The target was the putative bacterial septation protein SpoVG.

Target sequence: MEITDVRVRKLTNTGKMRALVSVTLDDAFVVHDIKVIEGEKGLFIAMPSRKASDGIFRDIAHPINTETRNIMQKLILDSYIKSLDEPDDVVTSSKEAEKVEVLV

Starting antibody Fv, with each chain numbered sequentially: VH: EVQLVESGGGLVQPGGSLRLSCAASGFNIIYVYIHWVRQAPGKGLEWIGEIDADKGTANVHEKFKDRFTISVDKAKNSAYLQMNSLRAEDTAVYYCTRTYKYVPPYLQRVVWGQGTLVTVSS VL: DIQLTQSPSSLSASVGDRVTITCRASESISDDGNNYLQWYQQKPGKAPKLLIYAASKLQSGVPSRFSGSGSGTDFTLTISSLQPEDFATYYCQQFLSPETFGQGTKLEIK

The two are predicted to dock like this:
Amino acid sequence: MEITDVRVRKLTNTGKMRALVSVTLDDAFVVHDIKVIEGEKGLFIAMPSRKASDGIFRDIAHPINTETRNIMQKLILDSYIKSLDEPDDVVTSSKEAEKVEVLV
Amino acid sequence: EVQLVESGGGLVQPGGSLRLSCAASGFNIIYVYIHWVRQAPGKGLEWIGEIDADKGTANVHEKFKDRFTISVDKAKNSAYLQMNSLRAEDTAVYYCTRTYKYVPPYLQRVVWGQGTLVTVSS
Amino acid sequence: DIQLTQSPSSLSASVGDRVTITCRASESISDDGNNYLQWYQQKPGKAPKLLIYAASKLQSGVPSRFSGSGSGTDFTLTISSLQPEDFATYYCQQFLSPETFGQGTKLEIK
């Protein structure tokens, strides 16, 4: 299983949630709404989740082993930091446009 | 292209004041700490302080806090170092740098400006 | 503040030599597997250039003859085969607490 694309939508509020991220797996499957969150020891990712009827949040999608989780987190955080150094004022119709496009 | 450019250095007399500017381009300063670092001729690097550009809260080293103030103008994407009561020992090249907030060391993306010379002399 | 002490303060070496510079912190600058130490090269009249971040990671565009190692309080910069352009002063820097720099190590070729 390979992460083949990462799309970052930066959030401008002052809260703990810094970005929403979508990852594409094997050029075939997309996981939306991965969060980049500010924690006490730095940034981390949270998988998309839903509040169940018992009040507990459960992940809709998640890696099932530690190695995959670590690889995913490092790649997503690296993509988020890179997005902070990219200009937002130019949009193209190629794969480069996907990197600079901001999702609403 | 990510860039920091210092300006405002020059010759000033002892007891005088000078305001240095650090103009950022290629990124928004609200995501970073901006640091000021100086280097006296033939000497090592000395950290002066930092500012969280989003909150506007500065942390100036105890050595300088009674004479130096760090500020930010988000609209101009710039930070400033206000230096008062200057002395001959303040003669140095002054650099601004940035570090991203809340990132682990292996993801940090440090940037340095080219420096601006301040000379304090009669 | 966390003090950083570099050793040696200066050294002379020949082209092709292996050079080692150490940086010792007055308290640990490691936390949760992260090393808050960077190495810089500075040539006369120029701003410092980042060589190594996170104690051991090579910055993009830096030759592979440079390497870093260490954790906790003891860190090392190594140049495996010294080149003429490596004449410079080298600084370590920590950023776990208010940033501090080592005093520098001047490397002269001879």
């Amino acid at each position: 299983m390979e992460i083949t694309d990462v799309r970052v939508r930066k959030l401008t509020n002052t809260g703990k949630m810094r970005a929403l991220v979508s990852v594409t797996l094997d050029d075939a499957f997309v996981v939306h709404d991965i969060k980049v969150i500010e924690g006490e020891k730095g940034l981390f990712i949270a998988m998309p989740s839903r509040k169940a009827s018992d009040g507990i949040f459960r992940d809709i999608a998640h890696p099932i082993n530690t190695e995959t989780r670590n690889i995913m987190q490092k790649l997503i955080l690296d993509s988020y930091i890179k997005s902070l150094d990219e200009p937002d004022d130019v949009v193209t119709s190629s794969k480069e446009a996907e990197k600079v496009e901001v999702l609403v | 292209e990510v860039q920091l450019v210092e300006s405002g250095g020059g010759l000033v007399q002892p007891g005088g004041s000078l305001r240095l500017s650090c103009a950022a381009s290629g990124f928004n300063i609200i995501y970073v700490y901006i640091h000021w670092v100086r280097q006296a001729p033939g000497k090592g690097l000395e950290w002066i302080g930092e500012i969280d550009a989003d909150k506007g809260t500065a942390n100036v080293h105890e050595k300088f806090k009674d004479r130096f103030t760090i500020s930010v103008d988000k609209a101009k994407n710039s930070a400033y170092l206000q230096m008062n009561s200057l002395r001959a020992e303040d003669t140095a090249v002054y650099y601004c740098t940035r570090t991203y907030k809340y990132v682990p060391p292996y993801l940090q993306r440090v940037v340095w400006g080219q420096g601006t010379l301040v000379t304090v002399s009669s | 503040d966390i003090q950083l002490t570099q050793s040696p303060s200066s050294l002379s070496a020949s082209v092709g030599d292996r050079v080692t510079i150490t940086c010792r912190a007055s308290e640990s600058i490691s936390d949760d597997g992260n090393n808050y130490l960077q190495w810089y090269q500075q040539k006369p009249g120029k701003a410092p250039k980042l060589l190594i971040y996170a104690a051991s990671k090579l910055q993009s565009g830096v030759p592979s003859r440079f390497s870093g190692s260490g954790s906790g309080t003891d860190f090392t910069l190594t140049i495996s085969s010294l080149q003429p352009e490596d004449f410079a002063t080298y600084y370590c820097q920590q950023f776990l607490s208010p940033e501090t720099f080592g005093q520098g190590t001047k490397l002269e070729i001879k």

Every structure and binding outcome here came from prediction, not measurement.

## Round 1: heavy Leu107Tyr

Heavy Leu107, in CDR-H3, rested against Leu77 and Asp78 on a target helix. The predicted effect of Leu107Tyr on binding was negative, and the starting design remained the running best. The variant could not be placed confidently on the target. A rigid aromatic ring may have been too bulky where leucine fitted.

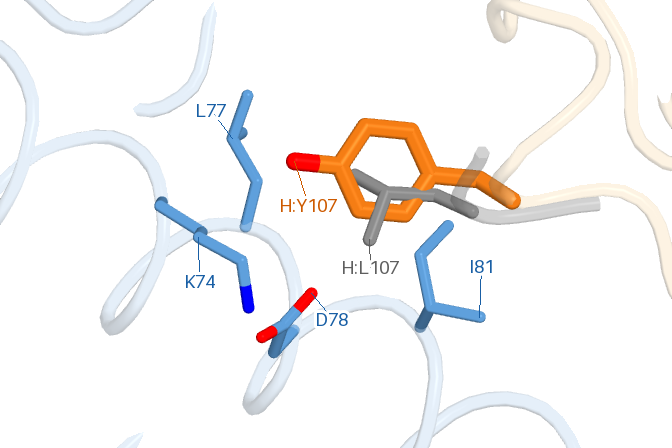
Heavy Leu107Tyr, with the old side chain in gray, the new one in orange, and target Lys74, Leu77, Asp78 and Ile81 in blue. Here and below, any dashes link polar atoms that lie close in one sampled model; the text goes by what most predictions agree on, which may be fewer bonds.

## Round 2: heavy Tyr106Ala + light Phe95Ser

Heavy Tyr106, in CDR-H3, leaned on target Lys74, while light Phe95, in CDR-L3, had no consistent contact. With both replaced, the antibody was predicted to bind more tightly, and it became the running best.

Neither new residue steadily touched the target, so the contacts did not explain the gain, and neither mutation could be credited alone.

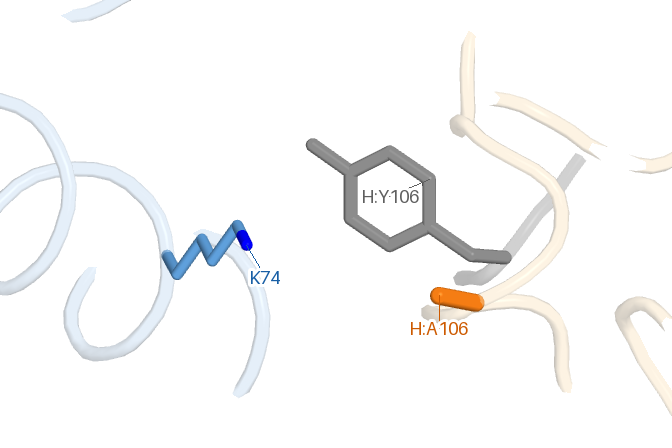
Heavy Tyr106Ala beside target Lys74.

## Round 3: heavy Tyr31Phe + Tyr102Trp

Heavy Tyr31, in CDR-H1, touched target Leu84. Heavy Tyr102, in CDR-H3, lay against target Glu38, Gly42 and Leu43, hydrogen bonding to Glu38 and, backbone to backbone, to Leu43.

The variant's predicted affinity decreased sharply, and it was dropped. No reliable pose emerged. Both mutations removed a hydroxyl, and the larger tryptophan might also have disturbed the backbone pairing.

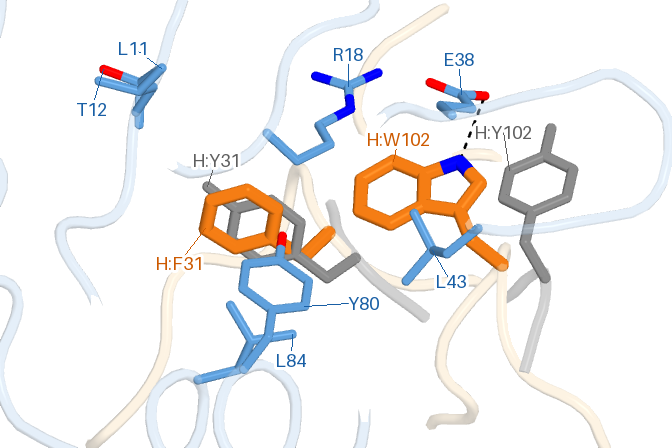
Heavy Tyr31Phe + Tyr102Trp among target residues including Arg18, Glu38, Leu43 and Leu84.

## Round 4: heavy Arg109Glu

Heavy Arg109, in CDR-H3, lay across target Ile81 and formed a salt bridge with Asp85. Reversing its charge was computed to be highly unfavorable for binding, so arginine stayed. The modelled complex was uncertain, but glutamate probably turned an attraction to Asp85 into a repulsion.

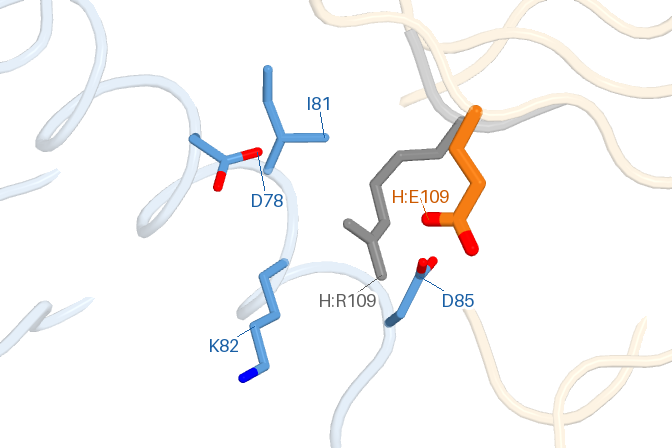
Heavy Arg109Glu laid onto the earlier pose, with target Asp78, Ile81, Lys82 and Asp85.

## Round 5: heavy Tyr100Asp + Leu107Met

Heavy Tyr100, in CDR-H3, covered target Ile81, Leu84 and Asp85 and hydrogen bonded to Asp85. Heavy Leu107 touched Leu77, Asp78 and Ile81 on the same helix.

The prediction was severely impaired binding, with no dependable pose, and the pair was discarded. Aspartate would have removed a broad packing surface and put negative charge near Asp85. That seemed the likelier cause, though methionine was not tested separately.

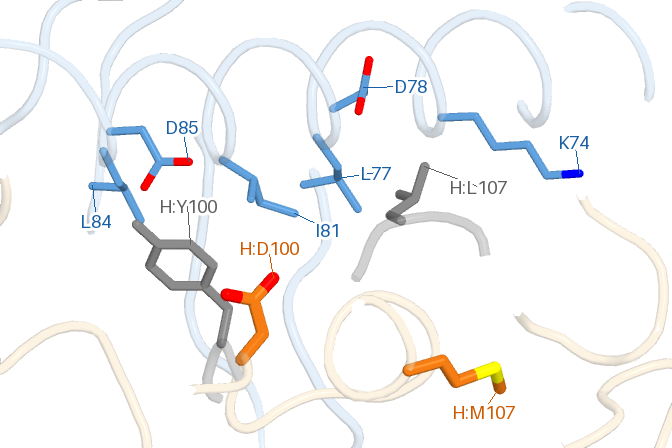
Heavy Tyr100Asp + Leu107Met overlaid on the earlier pose, with target Leu77, Asp78, Ile81, Leu84 and Asp85.

## Round 6: heavy Tyr31Phe + Leu107Tyr

Heavy Tyr31 met the target helix at Leu84, and heavy Leu107 met it at Leu77, Asp78 and Ile81. Relative to the running best, these mutations greatly weakened the predicted association and were not kept.

The new contacts could not be established. Leu107Tyr had already hurt on its own in the starting design and plausibly did so again, leaving the share of Tyr31Phe unknown.

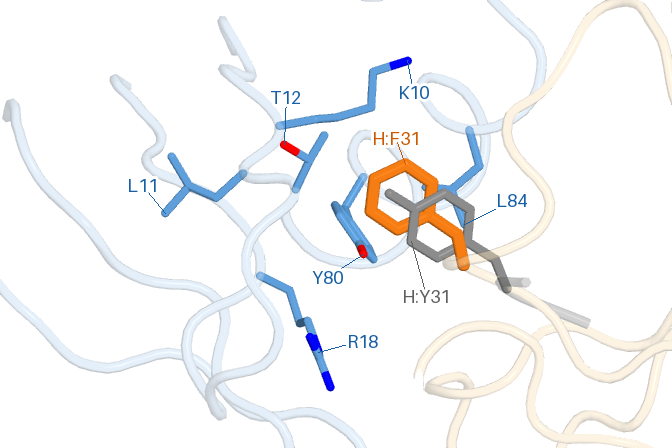
Heavy Tyr31Phe with target residues including Leu11, Arg18, Tyr80 and Leu84.

## Round 7: heavy Val103Phe + Arg109Val

Heavy Val103 and Arg109, both in CDR-H3, pressed on target Ile81, and the arginine also paired with Asp85. The computed effect on binding was strongly negative, so the running best stood.

There was no trustworthy structure to inspect. Phenylalanine may have crowded the helix, while valine at 109 could not have supplied a salt bridge.

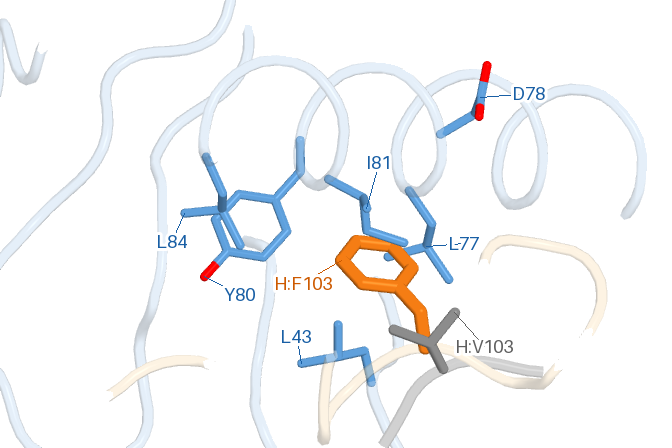
Heavy Val103Phe superimposed on the earlier pose, with target residues including Leu43, Leu77, Tyr80 and Ile81.

## Round 8: heavy Arg98Ser + Tyr100Ile

Heavy Arg98, in CDR-H3, made a salt bridge to target Asp85, which heavy Tyr100 also hydrogen bonded while covering Ile81 and Leu84. Changing both produced a far looser predicted binder, which was set aside.

Its position on the target was unresolved. Isoleucine kept position 100 hydrophobic, but that apparently could not make up for losing the ring, its hydroxyl and the nearby positive charge together.

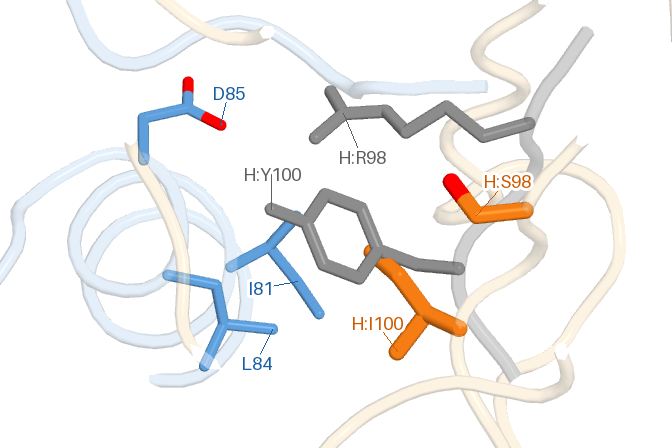
Heavy Arg98Ser + Tyr100Ile facing target Ile81, Leu84 and Asp85.

## Round 9: heavy Gly26Pro + Tyr31Gln

In CDR-H1, heavy Gly26 only grazed target Leu84, Asp85 and Glu86, whereas heavy Tyr31 sat against Leu84. The variant's expected affinity fell steeply, and neither mutation was carried forward.

No convincing complex emerged. Proline could have strained a loop that relied on glycine's flexibility, or polar glutamine could have been a poor partner for leucine.

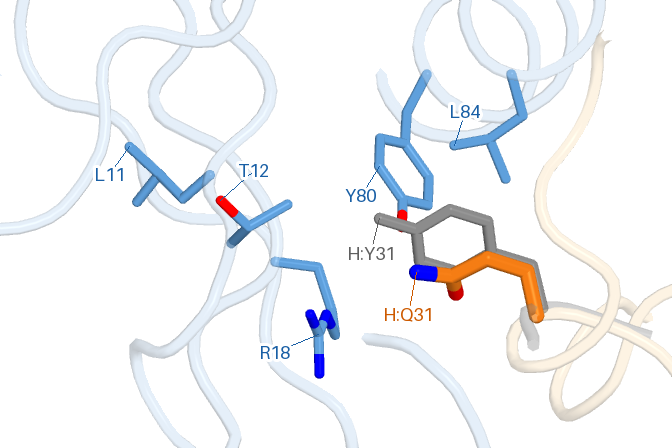
Heavy Tyr31Gln laid onto the earlier pose, near target Leu11, Thr12, Arg18, Tyr80 and Leu84.

## Round 10: heavy Tyr100Glu

This round changed only heavy Tyr100, the ring spanning target Ile81, Leu84 and Asp85. The mutation was modelled as very unfavorable for binding, and tyrosine was retained.

Although the pose was uncertain, the loss could be traced to this position. Every variant that replaced Tyr100, whether with an acid or isoleucine, had fared badly, suggesting that its ring and hydrogen bond mattered. Glutamate probably added repulsion from Asp85.

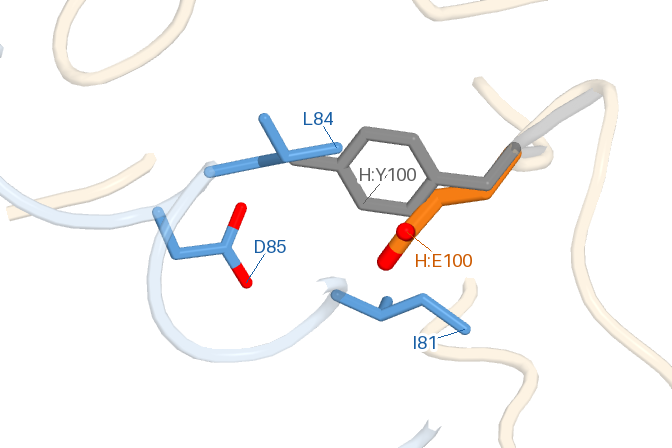
Heavy Tyr100Glu overlaid on the earlier pose, with target Ile81, Leu84 and Asp85.

## Round 11: heavy Lys101Arg + Tyr102Gly

Heavy Lys101, in CDR-H3, just brushed target Leu43. Its neighbor Tyr102 contacted target Glu38, Gly42 and Leu43, with hydrogen bonds to Glu38 and the Leu43 backbone. Modelling indicated greatly improved binding, and this pair joined the running best.

Heavy Arg101 formed a salt bridge with target Glu38, although it also came near the target's positively charged Arg18. Heavy Gly102 kept the backbone hydrogen bond to Leu43, which needed no side chain, and heavy Tyr31 gained contact with target Arg18. Removing the ring may have cleared arginine's path to Glu38. That would fit the poor showing of the Trp102 variant, but neither mutation was isolated.

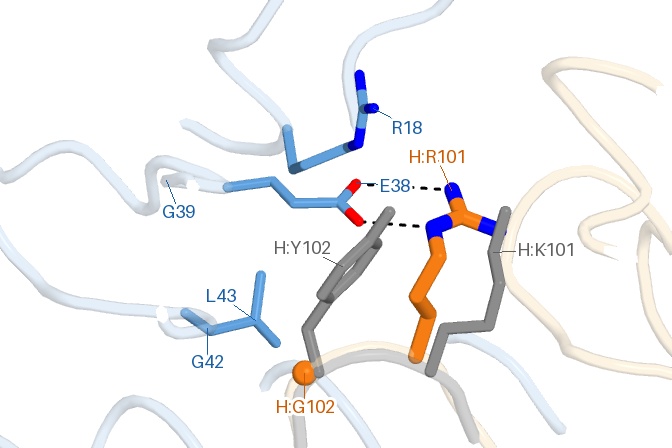
Heavy Lys101Arg + Tyr102Gly with target Arg18, Glu38, Gly39, Gly42 and Leu43.

## Round 12: heavy Asp54Glu

Heavy Asp54, in CDR-H2, scarcely reached Arg18 on a target strand. Relative to the running best, Asp54Glu strengthened the predicted association and was adopted.

Glu54 made a salt bridge with Arg18, probably because its extra methylene carried the same charge farther. This apparently outweighed its closeness to the target's acidic Glu38 and the loss of heavy Tyr31's contact with Arg18.

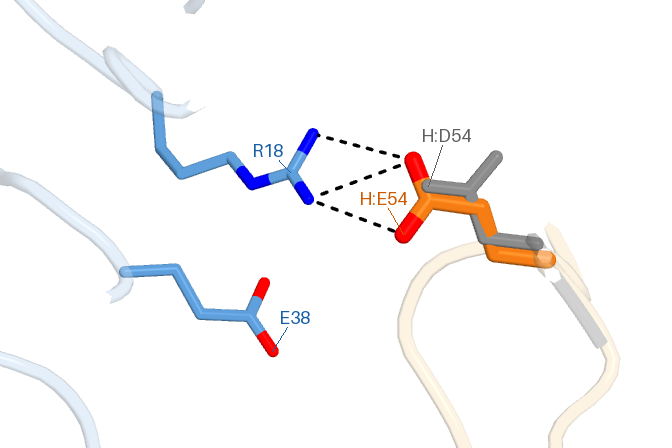
Heavy Asp54Glu near target Arg18 and Glu38.

## Round 13: heavy Arg101Gly + Arg109Lys

Heavy Arg101 lay against target Glu38 in a salt bridge. Heavy Arg109 bridged to target Asp85 while touching Ile81 and Lys82. The predicted effect of replacing both was strongly negative, and the arginines stayed.

The variant lacked a well-defined pose. Glycine could not have maintained the Glu38 salt bridge, and lysine, though still positive, might have lacked arginine's reach and hydrogen bonding geometry. Either could have contributed.

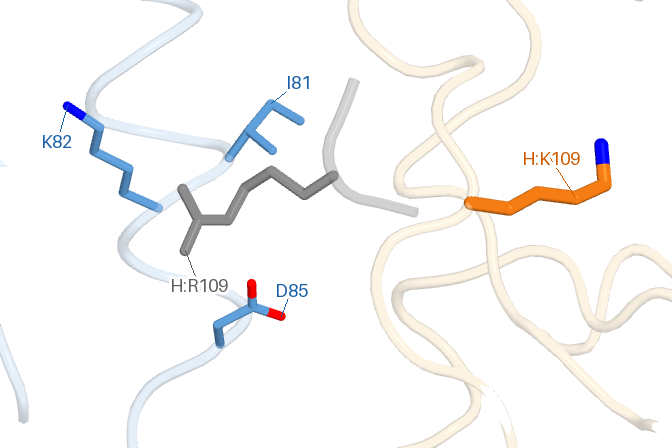
Heavy Arg109Lys superimposed on the earlier pose, with target Ile81, Lys82 and Asp85.

## Round 14: heavy Ala58Thr

Heavy Ala58, in CDR-H2, had no persistent contact with the target. The threonine variant was predicted to bind about as tightly as the running best and did not replace it. Thr58 made no steady contact either, which likely explained the lack of change.

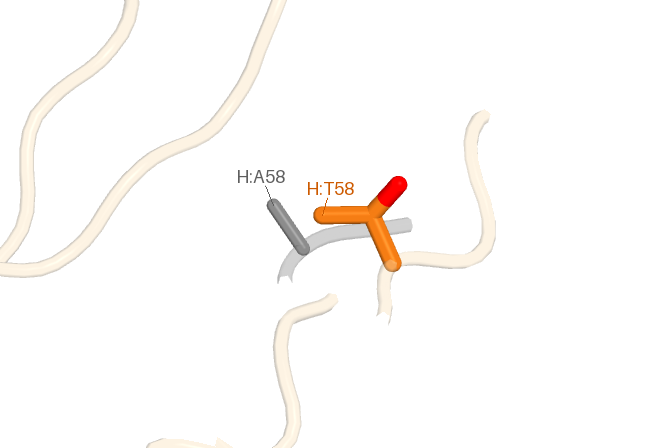
Heavy Ala58Thr, with no target residue close enough to draw.

## Round 15: heavy Arg101Gln + Leu107Glu

Heavy Arg101 paired with target Glu38, and heavy Leu107 now rested on target Lys74, Leu77 and Asp78. The variant's computed affinity dropped a long way, leaving the running best unchanged.

No pose was reliable. Glutamine removed the charge facing Glu38, while glutamate would have put an acid beside Leu77 and Asp78, so both were plausible causes.

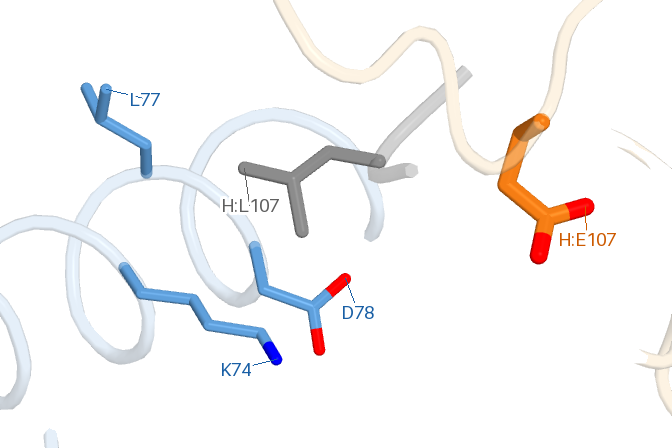
Heavy Leu107Glu laid onto the earlier pose, with target Lys74, Leu77 and Asp78.

## What SpoVG wanted from a binder

The overall best came from round 12, carrying heavy Asp54Glu + Lys101Arg + Tyr102Gly + Tyr106Ala and light Phe95Ser. It was predicted to bind far better than the start, with moderate confidence in the modelled interface.

Final design: VH: EVQLVESGGGLVQPGGSLRLSCAASGFNIIYVYIHWVRQAPGKGLEWIGEIDAEKGTANVHEKFKDRFTISVDKAKNSAYLQMNSLRAEDTAVYYCTRTYRGVPPALQRVVWGQGTLVTVSS VL: DIQLTQSPSSLSASVGDRVTITCRASESISDDGNNYLQWYQQKPGKAPKLLIYAASKLQSGVPSRFSGSGSGTDFTLTISSLQPEDFATYYCQQSLSPETFGQGTKLEIK

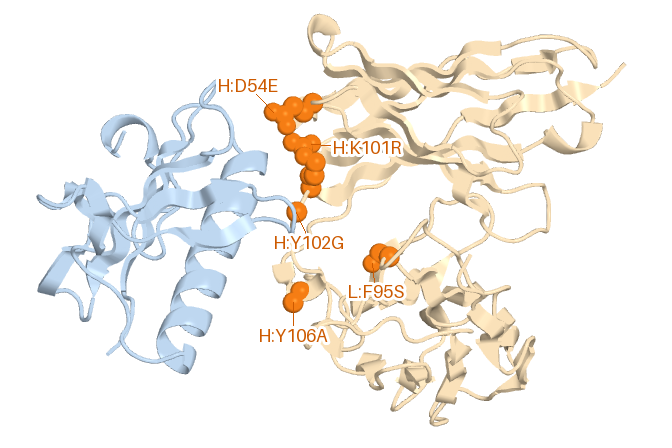
The whole final complex, with the target in pale blue, the binder in pale orange and side chains that differ from the start as orange spheres.

The predictions favored an interface carried mainly by heavy CDR-H3. Along the target helix, they favored heavy Tyr100 over Ile81, Leu84 and Asp85, modest hydrophobic side chains at heavy 103 and 107, heavy Tyr31 against Leu84, and arginines at heavy 98 and 109 facing Asp85. Single mutations supported the choices at 100, 107 and 109, while the others rested on contacts and paired changes.

At the target's strands, the predictions favored long, complementary charges: heavy Glu54 for Arg18 and heavy Arg101 for Glu38, the latter alongside heavy Gly102 and its backbone bond to Leu43. They argued against acids near target Asp85 and extra bulk at heavy 107. Less directly, they also disfavored an acid at heavy 107, large rings at heavy 102 or 103, and giving up the salt bridges to Glu38 and Asp85.